# A nanobody against the fibronectin type-III domain of a plant subtilisin-like protease

A tyrosine closes the target's chain, its aromatic ring sitting at the end of a strand. The target is a subtilisin-like protease fibronectin type-III domain-containing protein from Pentapetalae, possibly just one domain of it.

Target sequence: MDFTCDSNKNYRVEDFNYPSFSVGIFTAEGNNNITGPTTVKYTRTLTNVGTPATYKVSVPTQTPSVKILVEPKSLSFTRPYEKKTYTVTFVASPMTSRTNSFGRLEWSDGKHIVSSPIAIFWY

Starting nanobody: EVQLVESGGGLVQPGGSLRLSCVGSGRLSRNYVVGWYRQAPGQEPEFLARILLEDKIQYADSVKGRFTISRDLAKSTVYLQMDYLKPEDTAVYYCNAYNVWTKKDAWGQGTQVTVSS

This is the structural model for those sequences.
Amino acid sequence: MDFTCDSNKNYRVEDFNYPSFSVGIFTAEGNNNITGPTTVKYTRTLTNVGTPATYKVSVPTQTPSVKILVEPKSLSFTRPYEKKTYTVTFVASPMTSRTNSFGRLEWSDGKHIVSSPIAIFWY
Amino acid sequence: EVQLVESGGGLVQPGGSLRLSCVGSGRLSRNYVVGWYRQAPGQEPEFLARILLEDKIQYADSVKGRFTISRDLAKSTVYLQMDYLKPEDTAVYYCNAYNVWTKKDAWGQGTQVTVSS
């Protein structure tokens, strides 16, 4: 985890590792069940701490319950400490309450991988 | 397993207020979804309010605007402030803590709330 920043200086969160994306999906609103997909969008920043490189995103673990869309699919860095943003859109199918889905999002230049854990909870 | 103890129930006149407390024996950290439920005699249990991960809050329509859920993590306590109480709010009120990682529930023993004219 060295490319985005000095991974040796990342803050530790409590006794459990907190996912980079913690996504909550309601299964009902008032007395009515939610029957269609729920869309949630996040913006994040990737920081280059190394040499010029082009990073491509992948989501190597997917379930049919959640579609994960990332834009842009590629980030090119030409300078140290350059920052670029990306968006992640989660399109969650209706699921029963207390369903969980776990995965990760990866940015890679072929040599280095920056991994962001994903946890999705249906309430 | 965390153990839960409810308190703050009692007899109150219509239009009055009560604050219920739910104290956990261990840490009610952000890993728990903590909520309030009630059951009146001869009725099905009813969801009232819950605090989700990242402090998202959900209320049942029947209590929205009158009840307020809050949490004090340092005291391992979740509160239900109940305002403008009505006779139909009479029930045993239960606290539940659901650990999203283990998928296990803990329930309190309940506290009686009676709203009588």

Every structure and every verdict on binding here was computed, not measured. Nanobody numbering runs straight along the chain rather than following an antibody scheme. Each trial changed the incumbent, the best design up to that point, and was compared with it. Residues belong to the binder unless assigned to the target.

## CDR2 and the target's strands

Trial 1 combined R50K, L52F and D55Q in CDR2. The starting design could not be placed reliably on the target, so the old residues had no assignable contacts. The variant was predicted to outperform the start and became the incumbent. K50 lay against the target's terminal Y123, F52 rested on the target's G24, F121 and Y123, and Q55 found no lasting partner. A phenyl ring plausibly suited that aromatic patch, but the three changes came together and none could claim the credit.

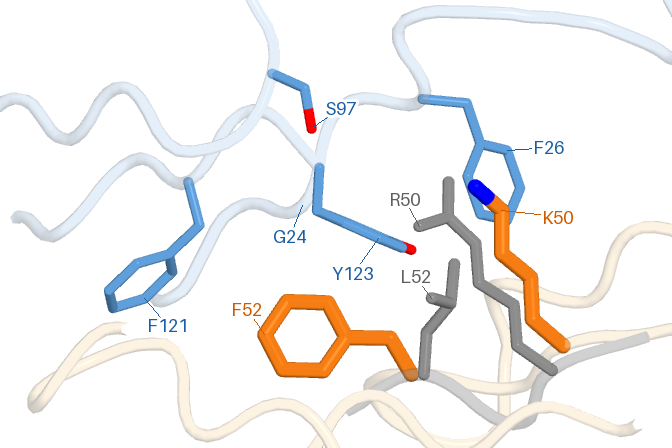
L52F and R50K near the target's G24, F26, F121 and Y123, with old side chains gray, new ones orange and target residues blue. Throughout, dashed lines are the polar contacts of just the one model drawn; the text counts only contacts that most of the models share.

## The flanks of CDR3 and CDR1

Trial 2 introduced K104E in CDR3, where the lysine had no consistent contact with the target. The prediction was looser binding, and the binder's placement became uncertain. The charge reversal may have disturbed the loop, although the contacts offered no explanation.

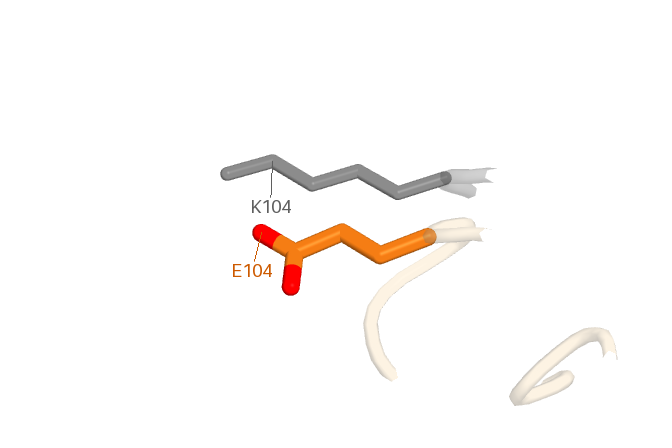
K104E, with no target residue close enough to be drawn.

Trial 3 made R30S in CDR1, replacing an arginine that also lacked a regular partner. With serine installed, the design was modelled as an inferior binder, without a dependable docking position. No lost contact of the arginine accounted for this.

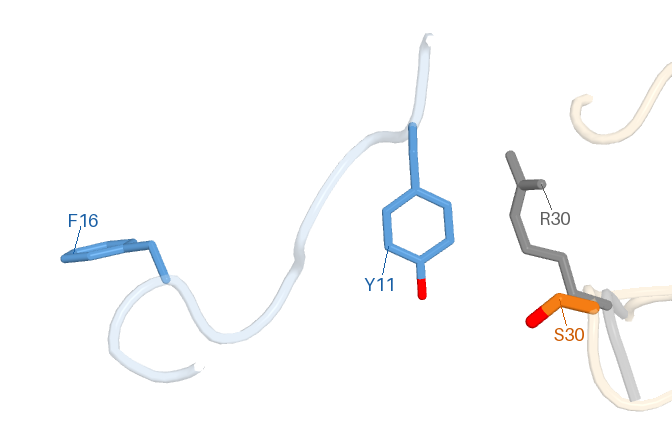
R30S with the target's Y11 and F16.

Trial 4 tested Y32V, at a CDR1 tyrosine that made no sustained contact. The complex was expected to form less readily, and its geometry was unresolved. The ring may have supported the binder's own loops in a way valine could not.

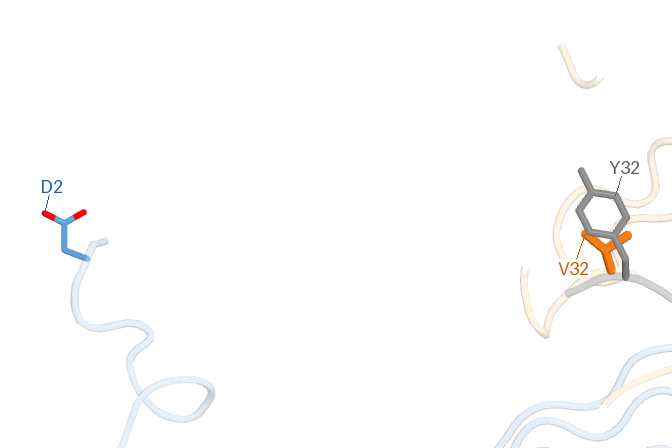
Y32V beside the target's D2.

## Around the target's terminal tyrosine

Trial 5 made V33Y, at a CDR1 valine that leaned on the target's Y123. Predicted affinity stood far below the incumbent's, and no trustworthy arrangement emerged. A large phenol probably did not fit where a compact side chain had met the target's ring.

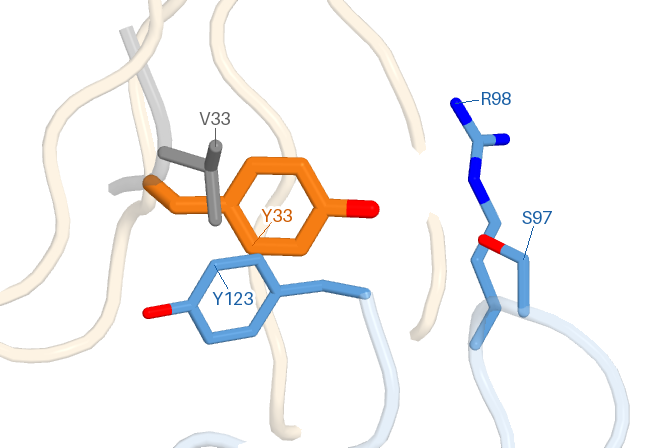
V33Y near the target's S97, R98 and Y123.

Trial 6 combined V33I, F52Y and L53F. V33 had touched the target's Y123, F52 its G24, F121 and Y123, and L53 its S22. Together the changes greatly hindered predicted binding and left the docking undefined. Each added bulk, so crowding was a reasonable guess, but no single change could be blamed.

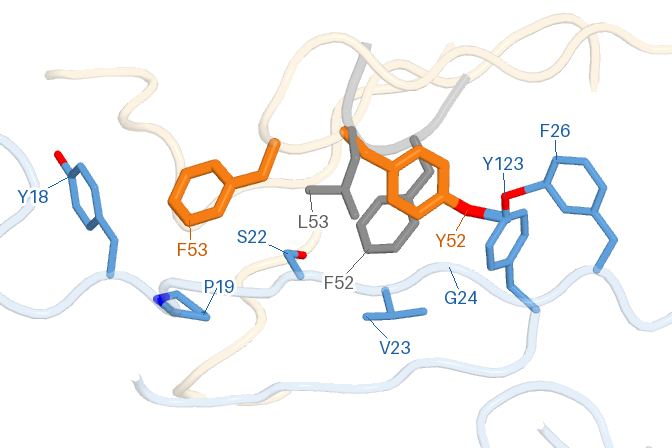
F52Y and L53F near the target's S22, G24, F26 and Y123.

Trial 7 brought together K50Y, K56L and D105H. K50 had rested on the target's Y123, K56 had grazed its G24, F26, V40 and Y123, and D105 in CDR3 had formed a salt bridge with its R98. The variant was computed to underperform the incumbent by a wide margin and could not be positioned with confidence. Three charged side chains went at once, leaving their separate effects unknown.

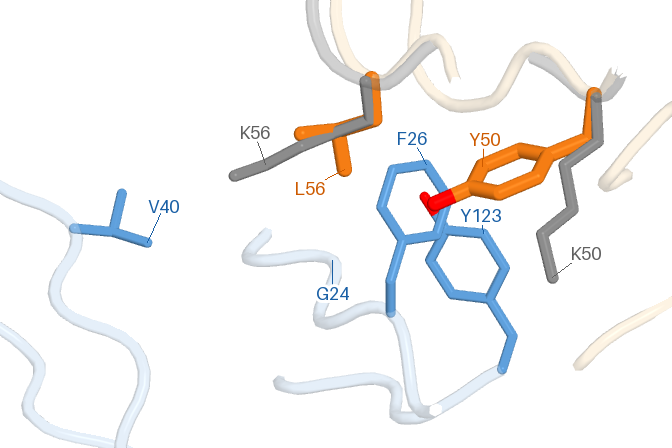
K50Y and K56L, laid onto the earlier design's pose, with the target's G24, F26, V40 and Y123.

## Position 32 in CDR1

Trial 8 introduced Y32K, again at the tyrosine with no stable target partner. Modelling pointed to looser binding and gave no clear placement. A flexible, positively charged side chain apparently did not substitute for the ring.

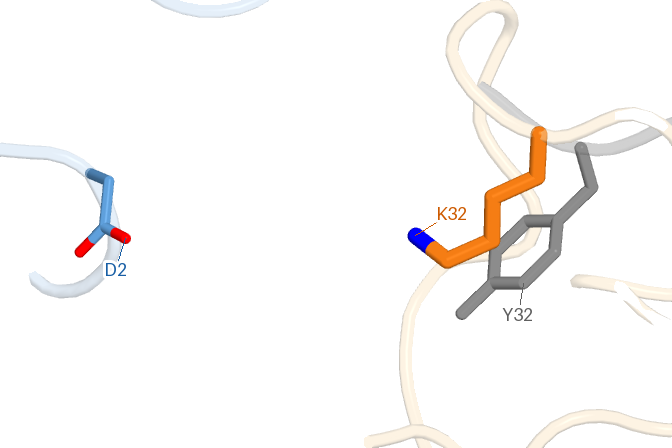
Y32K beside the target's D2.

Trial 9 put Y32N at the same non-contacting position. With asparagine installed, the design was predicted to be a poorer binder, its orientation again in doubt. Hydrophobic, charged and polar replacements had all fallen short, which suggested a structural role for the tyrosine that target contacts did not reveal.

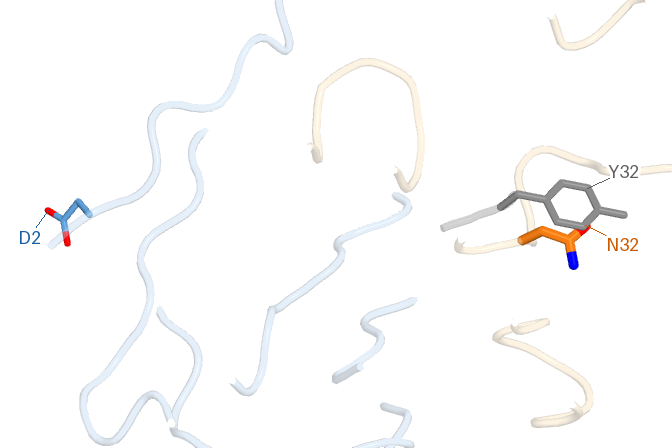
Y32N beside the target's D2.

## CDR3 and the target's R98

Trial 10 made D105V, replacing the aspartate that paired with the target's R98. The complex was expected to form less readily, and no firm model of it resulted. Valine cannot form a salt bridge, so losing that pairing was the likely cost.

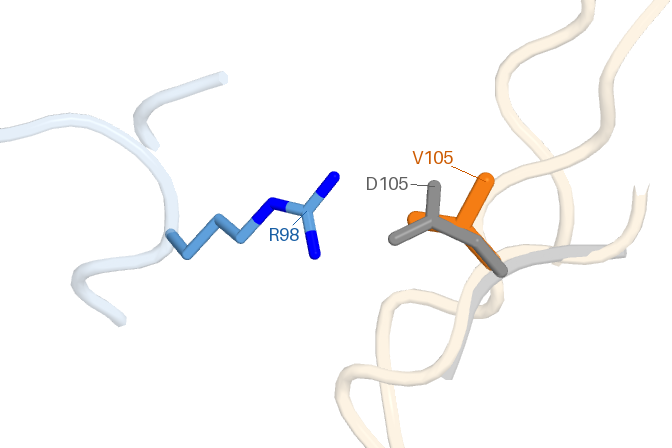
D105V, laid onto the earlier design's pose, with the target's R98.

Trial 11 tried D105E at the same salt bridge, keeping the charge and adding a methylene. Computed affinity stood below the incumbent's, with the binder's position unsettled. Taken with the valine result, this suggested that both the charge and the short reach of aspartate mattered.

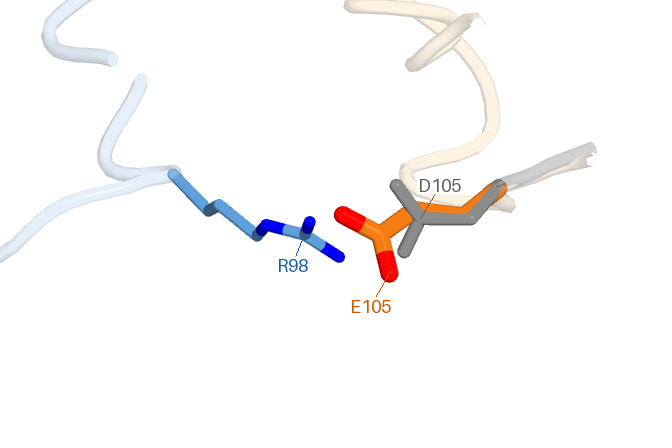
D105E, laid onto the earlier design's pose, with the target's R98.

Trial 12 made N99H, at a CDR3 asparagine with no persistent target contact. The change severely hindered predicted binding, and the docking lost definition. Asparagine often braces a loop through internal hydrogen bonds, which histidine may have upset, but the contacts could not confirm this.

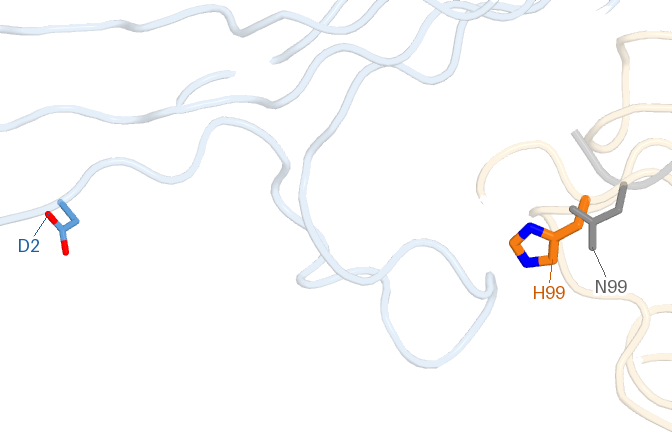
N99H with the target's D2.

## The target's G24, F121 and Y123

Trial 13 made F52G, removing the CDR2 ring that covered the target's G24, F121 and Y123. The variant was predicted to far outperform the incumbent and took its place. G52 only brushed the target's Y123. Neighbouring L53, however, left the target's S22, settled onto its G24 and F121, and formed a backbone hydrogen bond to its Y123.

Glycine probably gave the loop the room or flexibility to bring L53 in. A side chain can make plausible contacts and still obstruct a more favourable arrangement.

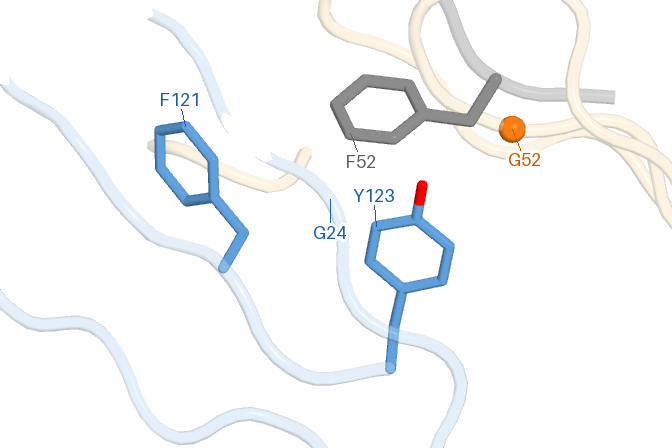
F52G with the target's G24, F121 and Y123.

Trial 14 introduced Y98R in CDR3, where the binder's tyrosine lay against the target's R98 and Y123. The prediction was much looser binding, with no credible placement. An aromatic ring can pack against both an arginine and another ring. Its replacement probably gave up that fit while setting one positive charge beside another.

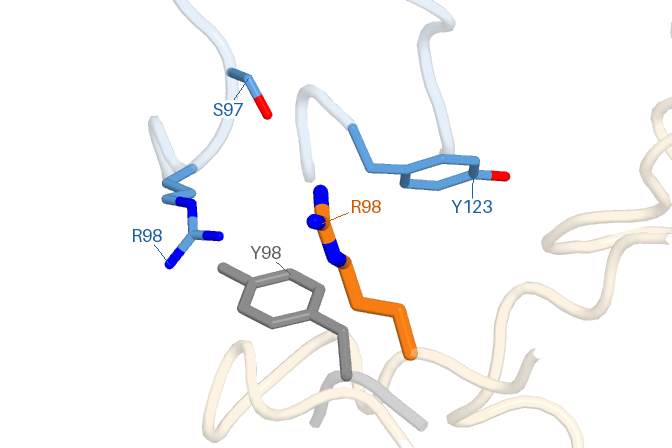
The binder's Y98R near the target's S97, R98 and Y123.

## CDR1 and the target's N-terminal end

Trial 15 made R30V, at an arginine that now lightly touched the target's T4. With valine installed, the design was modelled as a superior binder and became the incumbent. V30 had no regular target contact, but the binder shifted on the target. Framework residue F47 came to rest on the target's E29, while K50 gained a salt bridge to that glutamate and a hydrogen bond to the backbone of the target's Y123. Q58 lost its hydrogen bond to the backbone of the target's A28.

The benefit therefore seemed indirect. Serine here had fared worse in an earlier background, so simply removing arginine was an incomplete explanation. Branched valine may have shaped CDR1 differently.

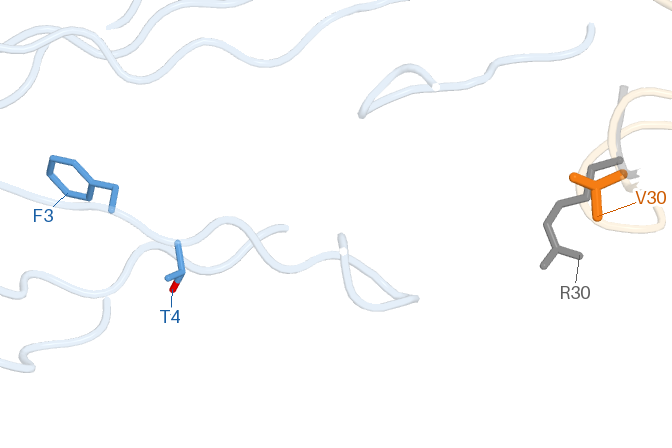
R30V with the target's F3 and T4.

## Where CDR2 and CDR3 meet the aromatic patch

Trial 16 made G52L, restoring the starting residue where glycine just skimmed the target's Y123. The complex was expected to form far less readily, and its arrangement became unreliable. Phenylalanine had allowed docking in an earlier background, so size alone was not the rule. Still, both it and leucine trailed glycine, consistent with a loop that sat best without a side chain here.

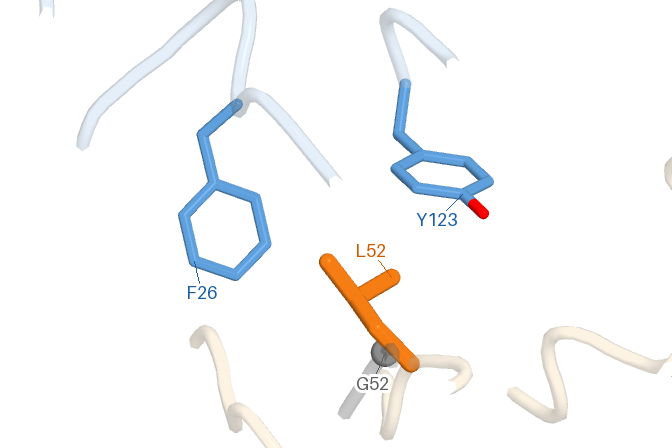
G52L near the target's F26 and Y123.

Trial 17 tested L53G. The leucine by then lay across the target's S22, G24, F121 and Y123, with its backbone hydrogen-bonded to that last residue. Predicted affinity stood below the incumbent's. G53 kept the hydrogen bond but none of the packing, and the binder moved.

K56 gained a hydrogen bond to the backbone of the target's G24, while Y59 lost its backbone bond to the target's N32. W101 came away from the target's P19, and K103 from the target's N100. The leucine had probably steadied the wider interface by covering the hydrophobic patch.

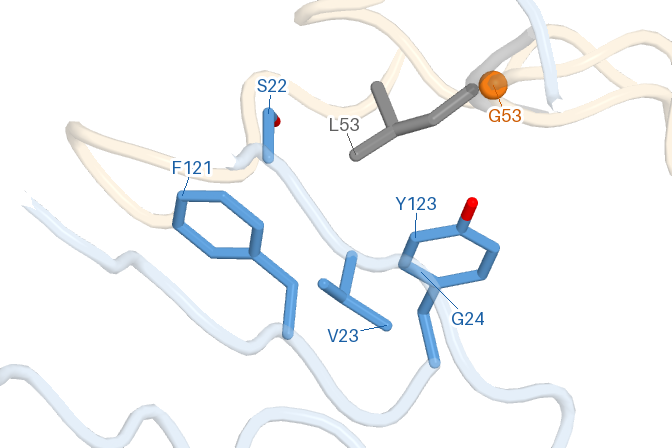
L53G with the target's S22, V23, G24, F121 and Y123.

Trial 18 made V100I in CDR3. The valine packed against the target's F121 and Y123, and its backbone hydrogen-bonded to the target's N100. The change was about neutral for predicted binding, so the incumbent stayed. I100 kept the same contacts, although W101 lost touch with the target's A119. The site apparently accepted an extra carbon without rewarding it.

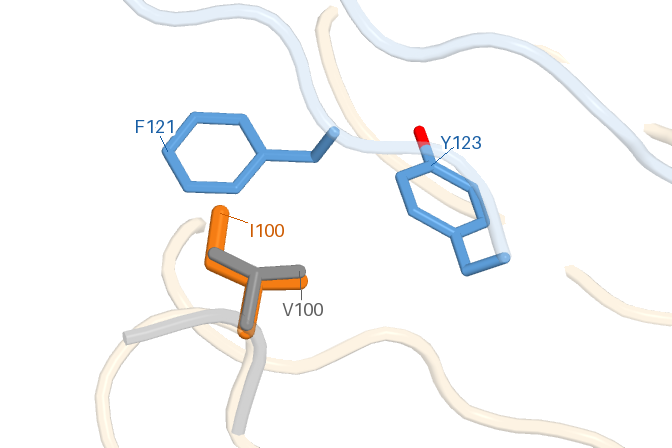
V100I with the target's F121 and Y123.

Trial 19 tested K50Y alone. The lysine lay along the target's F26, E29 and Y123, forming a salt bridge with the glutamate and a hydrogen bond with the tyrosine's backbone. The variant was predicted to fall far short of the incumbent and had no convincing placement. Tyrosine lacked the positive charge and was probably too broad for the space. This change might likewise have contributed to the loss in trial 7.

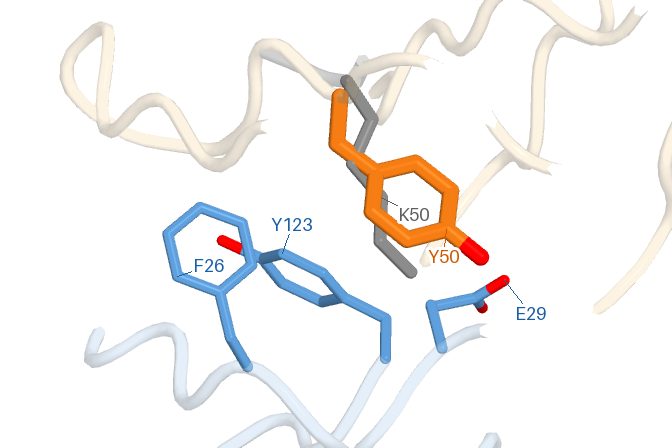
K50Y, laid onto the earlier design's pose, with the target's F26, E29 and Y123.

## The whole interface

The best design came from trial 15 and carried R30V, R50K, L52G and D55Q relative to the start. It was predicted to bind far better than the start, with a confidently modelled interface.

Final nanobody: EVQLVESGGGLVQPGGSLRLSCVGSGRLSVNYVVGWYRQAPGQEPEFLAKIGLEQKIQYADSVKGRFTISRDLAKSTVYLQMDYLKPEDTAVYYCNAYNVWTKKDAWGQGTQVTVSS

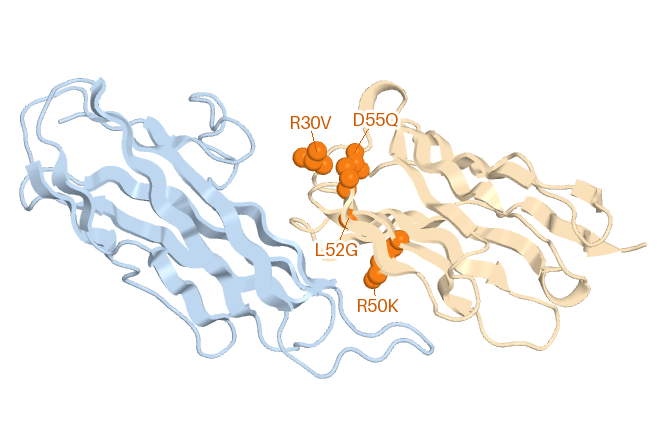
The final complex, with the target pale blue, the binder pale orange and side chains that differ from the start as orange spheres.

The predictions favoured a binder that surrounded the target's Y123 and covered the adjoining F121 and G24. That meant compact V33, leucine at 53, aromatic Y98 and either valine or isoleucine at 100. Glycine at 52 appeared to let L53 reach the patch. Two charge pairs flanked this core, lysine at 50 for the target's E29 and aspartate at 105 for the target's R98.

Other modelled contacts were never tested singly. W101 lay on the target's P19, F102, A119 and F121, and K103 bonded to the backbone of the target's R98. E54 met the target's Y42, K56 and Q58 its F26, F47 its E29, and Y59 its N32.

Away from direct contact, the predictions favoured valine at 30 and keeping Y32, N99 and K104. They disfavoured tyrosine at 33 or 50, leucine at 52, glycine at 53, arginine at 98, and a longer or uncharged side chain at 105.